The most distinctive residue at this site is a tryptophan. It sits in a loop of the target, beside helices that offer tyrosines, a phenylalanine, leucine, isoleucines and arginines. A binder here meets a largely greasy, aromatic surface with positive charges set into it. The target is an M67 family peptidase from Thermoprotei, and the sequence shown may be only one of its domains. The binder is a nanobody, whose three CDR loops make most of the contacts.

Target sequence: MGIRKCRKPLKVKKEILNAILCEAKRNSIEICGLLFGTISKESFNVLSYALIRNVENSPISFKMDPREMFSEIIKHRNKSMDIVGLFHSHMTSVAPSTKDLYYMRLWNVPWLIVDRRGNFSAYIIENDELCLVETIVVE

Starting nanobody: QVQLVETGGGLVQPGGSLRLSCTASGFTFSDFLMTWYRQAPGKQRELVAVIGPDGSNTNYTDSVRGRFTISRDNTKNMVYLQMNSLKPEDTAVYYCNVILFPSWGQGTQVTVSS

Here is the predicted structure of the unmutated complex.
């Protein structure tokens, strides 16, 4: 049985995705952060990102620094950008961990998961079910 | 089911104080940072304050810094907002939430007026 595909994709600029992948590759711990932009009926449009300090400092888990999260949310709100997703890295797989699934029920935006080899996949929980968010890389 | 119930609003004169409370249920409260937002009539909901999962690491929007204090009690699944030196500009419906959670409680009305 395969994972259900969501109807609304995550559209991300190539330069943003490449920057996130580069950060994941250069770090021995999980990186994490927020994706900012706009939400339309057609897509989650990623226009900016912010790397947020992982306070767990761990290769297998993450927790975003709440002071940095708040600062970045306010900063982007002043530019008329909303949170449209979050991202973090895994060392070996781009599938959500059990810990990810627990938090995804509350942080109900697309989760972009990347690894250190250039792989990526995005997910969200809809109607209590995990679904795959298509990632569309644009220019 | 996640439930967020805000209380403690009311009518208060400029310079007065109020303490808002939020009772949270349906999730492991101590795992999540909690926030207060407010929404004045005709305006977008704005982030006011945040507190980290263990009660440390707080931050505030500039307009309330030094006047408002966020706190939490993880044994009671409650988050609080102590509001001092209230101004008419603080008039709004106040909401608590888990950051990024898309559903909202009813909120509690704060009105600062002579």
């Amino acid at each position: 049985m395969g994972i259900r595909k969501c109807r609304k994709p995550l559209k991300v600029k190539k330069e943003i995705l490449n920057a996130i992948l580069c950060e994941a590759k250069r770090n021995s711990i999980e990186i994490c952060g927020l994706l900012f932009g706009t939400i339309s009926k057609e897509s989650f449009n990623v226009l900016s990102y912010a790397l947020i300090r992982n306070v767990e400092n761990s290769p297998i888990s993450f927790k975003m620094d709440p002071r940095e999260m708040f600062s970045e949310i306010i900063k982007h709100r002043n530019k008329s950008m909303d949170i449209v997703g979050l991202f973090h890295s895994h060392m070996t797989s781009v599938a959500p961990s059990t810990k990810d699934l627990y938090y995804m029920r509350l942080w109900n935006v697309p989760w972009l998961i990347v690894d250190r080899r250039g792989n990526f996949s995005a997910y969200i929980i809809e109607n209590d079910e995990l679904c795959l968010v298509e990632t569309i890389v644009v220019e | 089911q996640v439930q967020l119930v805000e209380t403690g609003g009311g009518l208060v004169q400029p310079g007065g104080s109020l303490r808002l409370s939020c009772t949270a249920s349906g999730f492991t409260f101590s795992d999540f940072l909690m926030t207060w937002y407010r929404q004045a009539p005709g305006k977008q909901r704005e982030l006011v304050a945040v507190i980290g999962p263990d009660g440390s690491n707080t931050n505030y929007t500039d307009s309330v810094r030094g006047r408002f204090t966020i706190s939490r009690d993880n044994t009671k699944n409650m988050v609080y907002l102590q509001m001092n030196s209230l101004k008419p500009e603080d008039t709004a419906v106040y909401y608590c939430n888990v950051i990024l959670f898309p559903s909202w409680g009813q909120g509690t009305q704060v009105t600062v007026s002579s």

Structures and outcomes alike were computed by a model; none was measured at the bench.

The tryptophan is the target's Trp107. In the starting model, the binder's Ile99 and Leu100, both in CDR3, rested against it. Phe32 in CDR1 covered the target's Tyr102, Tyr103 and Leu106, while Val50 in CDR2 and Leu47 in the framework met Phe70. Each design below was built on the template, meaning the best design so far.

**Design 1: Pro53→Ser and Thr58→Ser**

Once Pro53→Ser and Thr58→Ser were made, both in CDR2, the interaction with the target was predicted to be greatly strengthened. Thr58 had used its backbone to hydrogen-bond the target's Arg67, and Ser58 did the same. Pro53 had no lasting contact, and Ser53 only grazed Lys63. The clearer gains were at neighbors: the binder's Asn59 hydrogen-bonded the backbone of Arg67, and Leu33 reached Met69. The smaller serine at 58 may have given Asn59 room, but the two mutations were not separated. This design became the template.

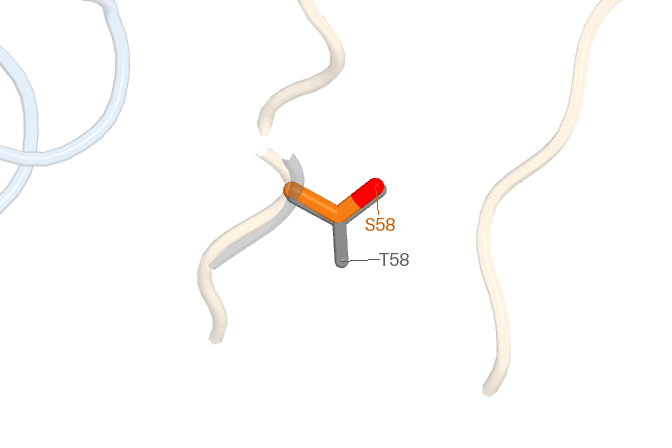
Close-up of Thr58→Ser, old side chain gray and new one orange; target residues are blue in these close-ups, but none is near enough to be drawn here. In every panel, a dashed line is a polar contact in that particular model; a bond that most other predictions lack is treated as absent in the text.

**Design 2: Thr28→Leu and Asp31→Asn**

With Thr28→Leu and Asp31→Asn, both in CDR1, the binder was predicted to hold the target far less firmly. Asp31 had hydrogen-bonded the target's Tyr102 and lain against it; Asn31 leaned on Tyr103 instead. Leu28 gained a backbone hydrogen bond to Tyr102 and covered its ring. Elsewhere, Phe32 lost Trp107 and Asn57 lost Arg67. Losing the aromatic contact between Phe32 and Trp107 may have contributed. The template stayed as it was.

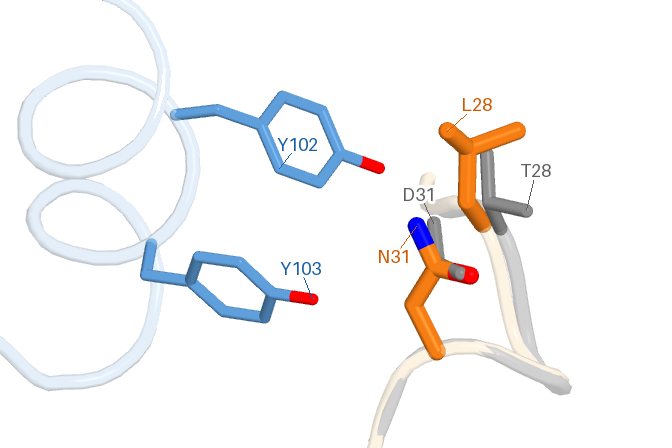
Close-up of Asp31→Asn and Thr28→Leu, with the target's Tyr102 and Tyr103.

**Design 3: Phe32→Met and Ser58→Lys**

Change: Phe32→Met in CDR1 and Ser58→Lys in CDR2. Predicted effect on the binder's hold on the target: much looser. In the template, Phe32 touched Tyr102, Tyr103, Leu106 and Trp107, and Ser58 hydrogen-bonded Arg67 through its backbone. The model could not place this variant reliably, so there were no new contacts to read. Lys58 would bring a positive charge near the target's Arg67, and repulsion is a plausible part of the problem. The template was kept.

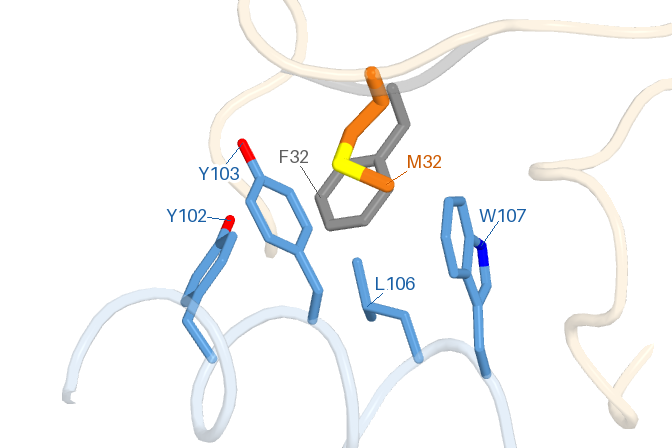
Close-up of Phe32→Met, with the target's Tyr102, Tyr103, Leu106 and Trp107.

**Design 4: Leu33→Met and Asn57→Trp**

Leu33→Met in CDR1 and Asn57→Trp in CDR2 were assessed together; the binder was predicted to fall far below the template. Leu33 had nestled against the target's Pro66 and Met69, and Asn57 against Pro66 and Arg67. Again the model settled on no dependable placement. Tryptophan is much bulkier than asparagine and may have crowded this spot, though Met33 could share the blame. The template did not change.

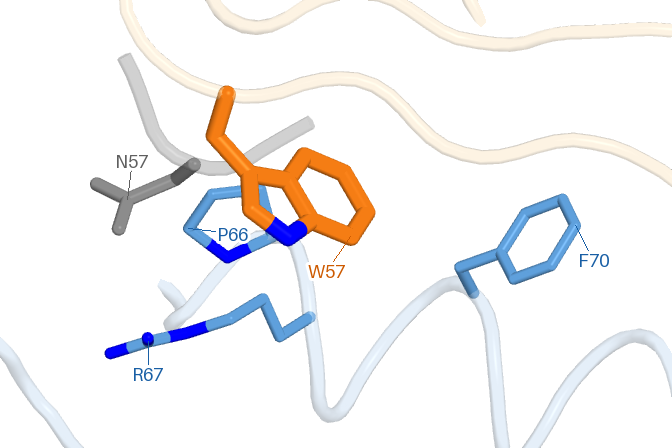
Close-up of Asn57→Trp, with the target's Pro66, Arg67 and Phe70.

**Design 5: Asp31→Glu, Phe32→Arg and Asn57→Tyr**

The variant with Asp31→Glu and Phe32→Arg in CDR1 and Asn57→Tyr in CDR2 showed greatly reduced predicted binding to the target. Its placement was too uncertain to interpret. What the template stood to lose was clear: the hydrogen bond from Asp31 to Tyr102, and the broad contact of Phe32 with Tyr102, Tyr103, Leu106 and Trp107. Arg32 would put a charge where the template had a greasy ring, a likely mismatch. The earlier template remained in use.

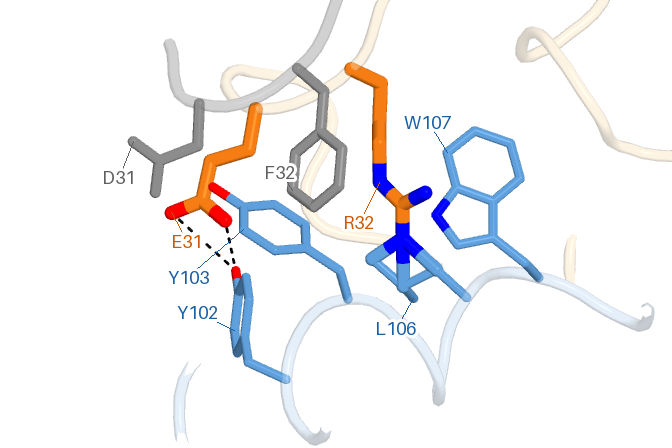
Close-up of Phe32→Arg and Asp31→Glu, with the target's Tyr102, Tyr103, Leu106 and Trp107.

**Design 6: Val50→Asp, Gly52→Ser and Asn57→Tyr**

Outcome of Val50→Asp, Gly52→Ser and Asn57→Tyr, all in CDR2: the complex with the target was predicted to be more stable. Val50 had touched only Phe70; Asp50 kept that contact and added a salt bridge with the target's Arg77. Ser52 and Tyr57 both reached Phe70, though Tyr57 gave up Pro66. The binder also shifted, and Asp31 exchanged Tyr102 for a salt bridge with Lys63 and a hydrogen bond to Tyr103. Pairing opposite charges at Arg77 probably helped, but three mutations share the credit. This design became the template.

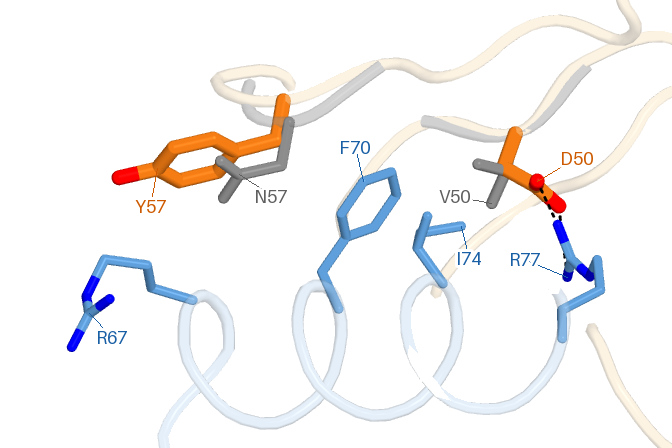
Close-up of Val50→Asp and Asn57→Tyr, the old binder laid onto the new pose, with the target's Arg67, Phe70, Ile74 and Arg77.

**Design 7: Phe27→Ile and Phe101→Trp**

Once Phe27→Ile in CDR1 and Phe101→Trp in CDR3 were made, the interaction with the target was predicted to be badly undermined. Phe27 had pressed on the target's Leu106, which Ile27 only brushed. Phe101 had covered Arg105 and Leu106 and shared a backbone hydrogen bond with Leu106; Trp101 had only faint contact with either. Thr28 also lost its backbone hydrogen bond to Tyr102. Swapping the phenylalanines probably weakened the grip on Leu106. The template stood.

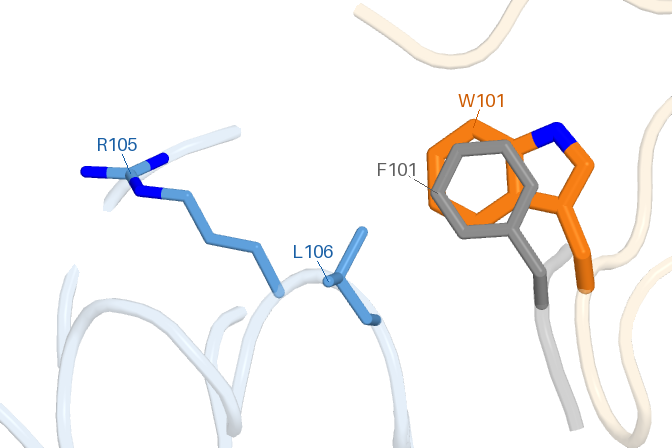
Close-up of Phe101→Trp, with the target's Arg105 and Leu106.

**Design 8: Leu33→Ile and Tyr57→Ile**

With Leu33→Ile in CDR1 and Tyr57→Ile in CDR2, the binder was predicted to hold the target more firmly. Leu33 had touched Phe70; Ile33 touched both Phe70 and Met69. Ile57 dropped the contact Tyr57 had made with Arg67 but kept Phe70, while the binder's Ser56 now hydrogen-bonded Arg67. Ile99 lost Ile83. Two compact, nonpolar side chains plausibly suit the greasy ground around Phe70, though neither was tested alone. This design became the template.

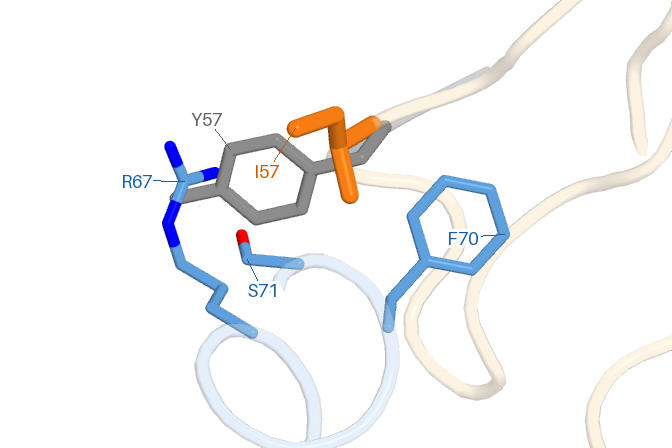
Close-up of Tyr57→Ile, with the target's Arg67, Phe70 and Ser71.

**Design 9: Ile33→Ala and Ile57→Arg**

Change: Ile33→Ala in CDR1 and Ile57→Arg in CDR2. Predicted effect on the binder's hold on the target: much looser. Ile33 had rested on Met69 and Phe70, and Ile57 on Phe70. The model gave no trustworthy arrangement for the variant. Arg57 would set a positive charge near the target's Arg67, a probable source of repulsion, while Ala33 would offer less surface. The template was retained.

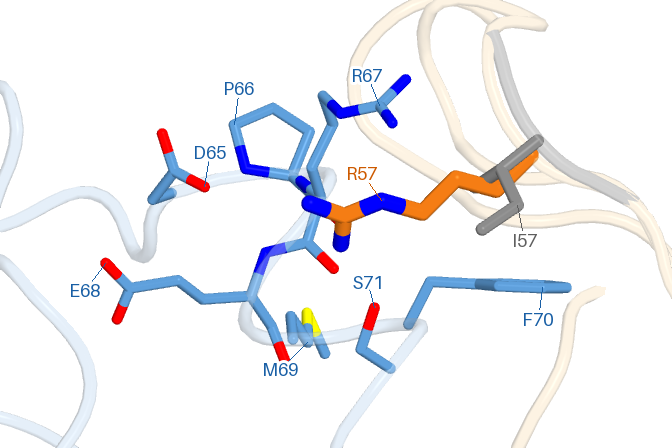
Close-up of Ile57→Arg, the variant laid onto the earlier design's pose, with the target's Pro66, Arg67, Met69 and Phe70 among the residues drawn.

**Design 10: Asp50→Gln and Ser56→Asp**

Asp50→Gln and Ser56→Asp, both in CDR2, were assessed; the binder was predicted to perform far worse than the template. Gln50 still touched Phe70, but its link to Arg77 became a hydrogen bond, since a neutral side chain cannot form a salt bridge. Asp56 gained a salt bridge with Arg67, as did the binder's Asp54, while Ile33 lost Met69. The added salt bridges make the size of the drop hard to explain from contacts. The template carried on.

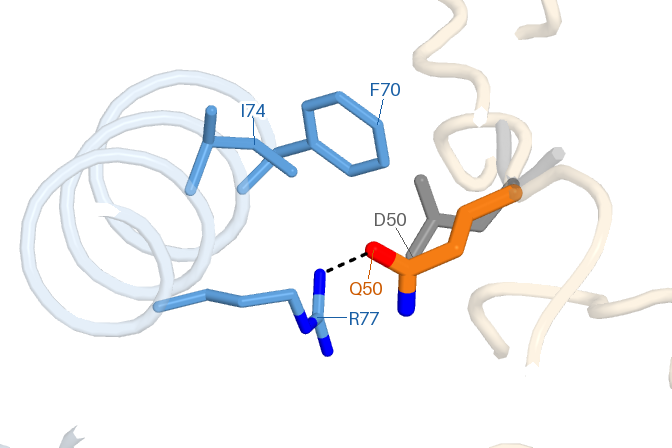
Close-up of Asp50→Gln, with the target's Phe70, Ile74 and Arg77.

**Design 11: Phe27→Val and Leu100→Ile**

The variant with Phe27→Val in CDR1 and Leu100→Ile in CDR3 showed greatly reduced predicted binding to the target. Ile100 touched the same residues as Leu100: Ile83, Trp107 and Val109. Val27, by contrast, made only slight contact with Leu106, probably because it is smaller than phenylalanine. Thr28 lost both hydrogen bonds to Tyr102, and Asp31 lost its salt bridge with Lys63. A few new contacts from Ile33, Asp50 and Asp54 did not offset this. The template was unchanged.

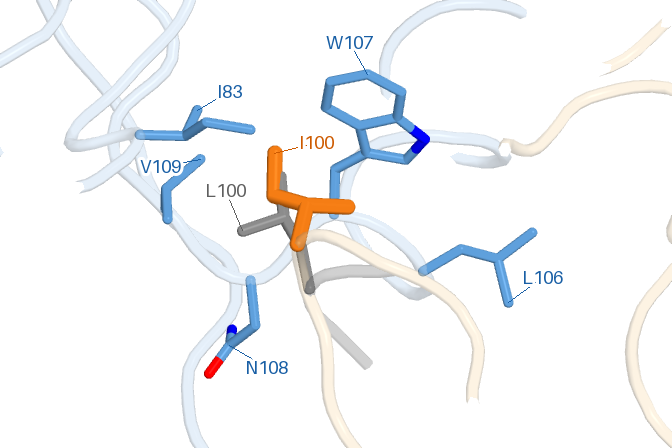
Close-up of Leu100→Ile, with the target's Ile83, Leu106, Trp107, Asn108 and Val109.

**Design 12: Asp50→Leu and Phe101→Ile**

Outcome of Asp50→Leu in CDR2 and Phe101→Ile in CDR3: the complex with the target was predicted to be strongly destabilized. Leu50 lay on Phe70 and Ile74 but, being uncharged, gave up the salt bridge with Arg77. Ile101 lost the contact Phe101 had made with Leu106, and Val98 let go of Leu106 too. Either loss could matter. The template held its place.

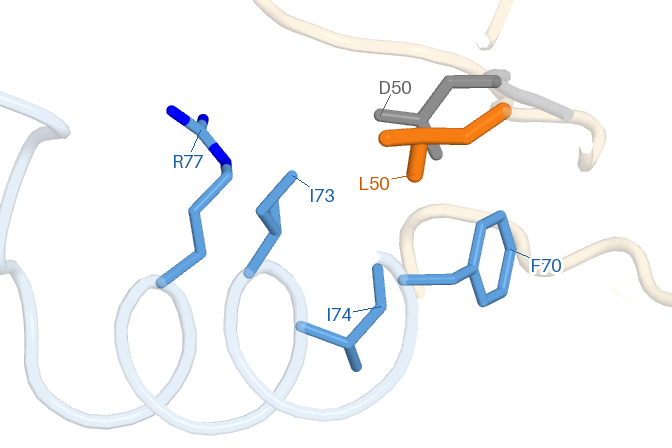
Close-up of Asp50→Leu, with the target's Phe70, Ile73, Ile74 and Arg77.

**Design 13: Asp50→Val, Ser56→Thr and Phe101→His**

Once Asp50→Val and Ser56→Thr in CDR2 and Phe101→His in CDR3 were made, the interaction with the target was predicted to be undermined. Val50 kept Phe70 without the salt bridge to Arg77, and Thr56 lost the hydrogen bond to Arg67. His101 still met Leu106 and added a hydrogen bond to its backbone. The binder shifted: Asp31 returned to Tyr102 but lost Lys63. The missing charge pairs may explain the decline. The template was not replaced.

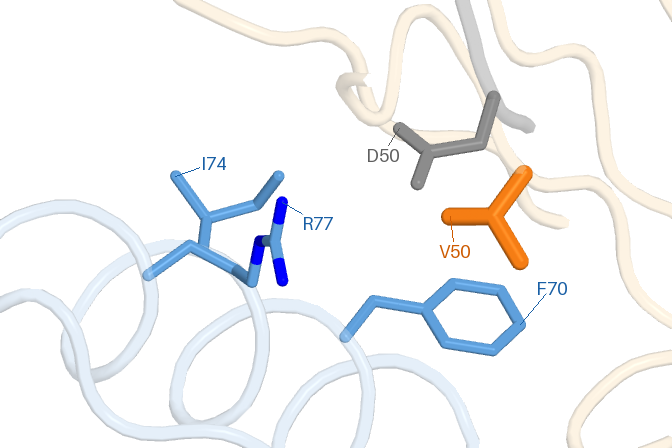
Close-up of Asp50→Val, with the target's Phe70, Ile74 and Arg77.

**Design 14: Thr28→Val and Phe32→Asp**

With Thr28→Val and Phe32→Asp, both in CDR1, the binder was predicted to hold the target far less firmly. Thr28 had made two hydrogen bonds to Tyr102, one through its backbone; Val28 made no lasting contact. Phe32 had spanned Tyr103, Leu106 and Trp107, while Asp32 only skimmed Trp107. The binder shifted, and Phe27 and Val98 both left Leu106. A charged side chain is probably a poor substitute for an aromatic one here. The template stayed put.

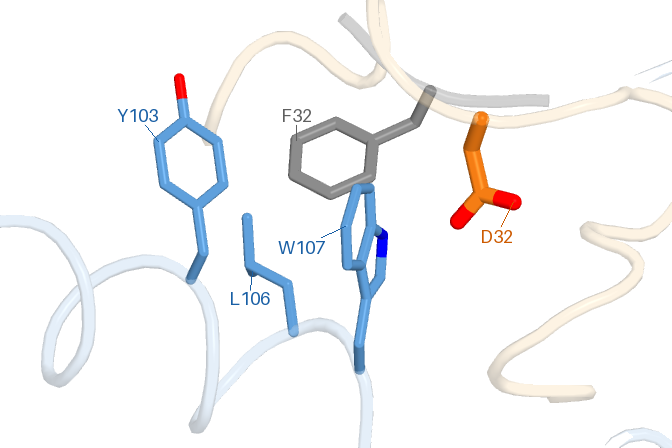
Close-up of Phe32→Asp, with the target's Tyr103, Leu106 and Trp107.

**Design 15: Asp50→Ile and Phe101→Met**

Change: Asp50→Ile in CDR2 and Phe101→Met in CDR3. Predicted effect on the binder's hold on the target: looser. Met101 kept the contact with Leu106, and Ile50 kept Phe70. What disappeared was the salt bridge between Asp50 and Arg77, which uncharged isoleucine cannot make. That loss is the likeliest reason, though Met101 is not cleared. The template was kept.

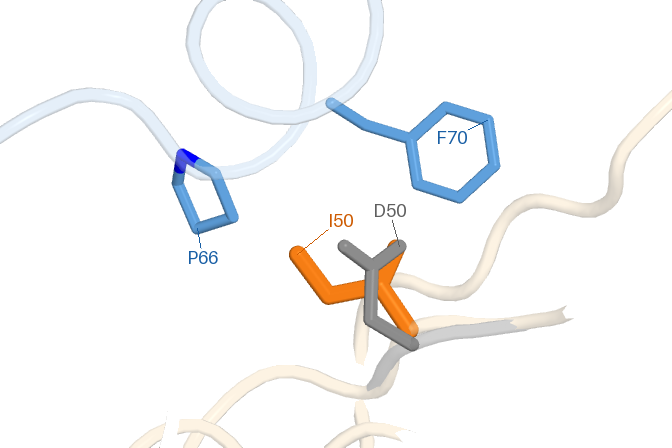
Close-up of Asp50→Ile, the old binder laid onto the new pose, with the target's Pro66 and Phe70.

**Design 16: Phe32→Ala and Ser58→Val**

Phe32→Ala in CDR1 and Ser58→Val in CDR2 were assessed; the binder was predicted to fall far short of the template. Position 58 had only marginal contact with Phe70 before and after. Ala32, however, lost all lasting contact with the target, where Phe32 had met Tyr103, Leu106 and Trp107. The small alanine probably left that aromatic patch uncovered. The template remained.

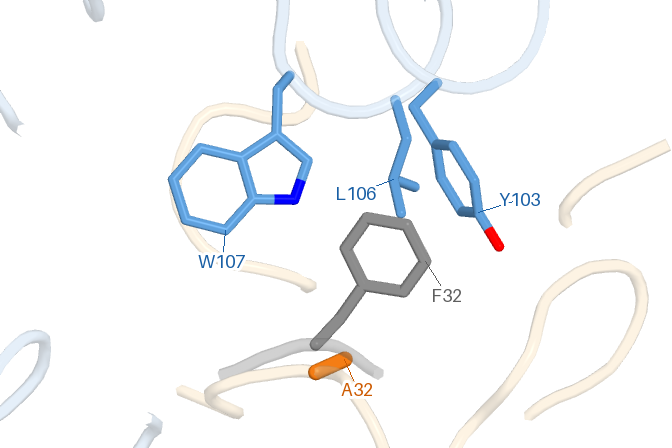
Close-up of Phe32→Ala, with the target's Tyr103, Leu106 and Trp107.

**Design 17: Asp31→Glu, Ile57→Leu and Leu100→Gly**

The variant with Asp31→Glu in CDR1, Ile57→Leu in CDR2 and Leu100→Gly in CDR3 showed greatly reduced predicted binding to the target. Glu31 kept Tyr103 but lost the salt bridge with Lys63. Leu57 kept Phe70 and added Arg67. Gly100, with no side chain to offer, only grazed Trp107 and Asn108, where Leu100 had met Ile83, Trp107 and Val109. That loss probably weighed heavily, but the mutations came together. The template was again kept.

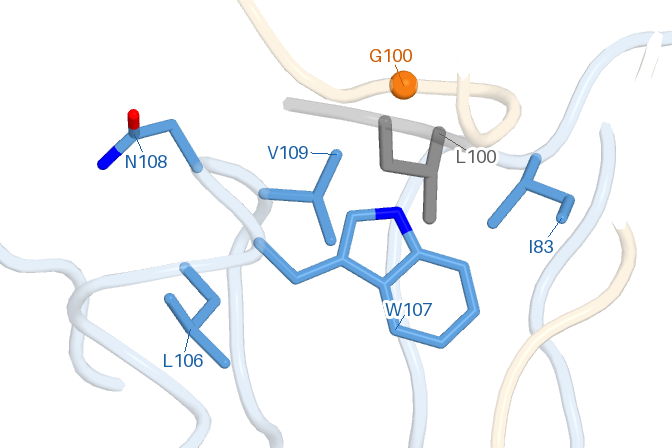
Close-up of Leu100→Gly, with the target's Ile83, Leu106, Trp107, Asn108 and Val109.

**The best design and its lessons**

The best design overall was Design 8, predicted to be far better than the starting nanobody.

Final nanobody: QVQLVETGGGLVQPGGSLRLSCTASGFTFSDFIMTWYRQAPGKQRELVADISSDGSISNYTDSVRGRFTISRDNTKNMVYLQMNSLKPEDTAVYYCNVILFPSWGQGTQVTVSS

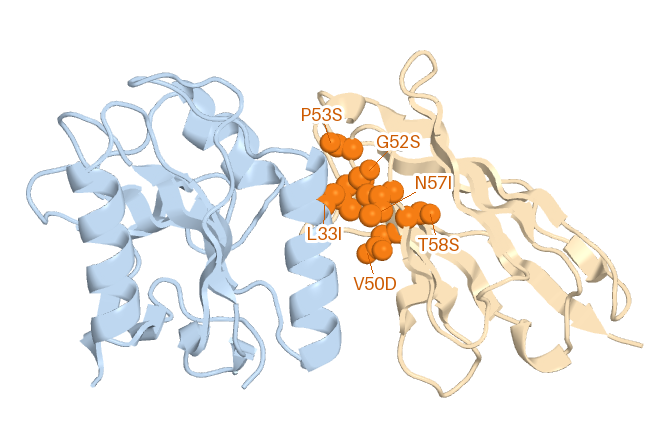
The whole final complex, target pale blue and binder pale orange, with the side chains that differ from the start as orange spheres.

The predictions favor a binder that covers this target's greasy patches and answers its positive charges. At binder position 32, they favor phenylalanine against Tyr103, Leu106 and Trp107: designs with methionine, arginine, aspartate or alanine there all fell far, though always with a second mutation. Phenylalanines at 27 and 101 appear to serve Leu106, and every design that replaced either one lost ground. At 100, leucine suits the pocket of Ile83, Trp107 and Val109; glycine gave up most of that contact, while isoleucine kept it in a design that failed alongside Val27.

In CDR2, an acid at 50 is favored to face Arg77. Designs with glutamine, leucine, valine or isoleucine there all did worse, again never alone. Asp31 may play a similar part with Lys63. Around Phe70, isoleucine at 33 and 57 is favored, and Tyr57 also appeared in an improved design. Small serines at 56 and 58 fit near Arg67.

The predictions advise against positive charge near Arg67, charge in place of Phe32, and shrinking the side chains that cover Leu106 and Trp107. An extra salt bridge is no guarantee either: Asp56 gained one with Arg67, yet its design fell far.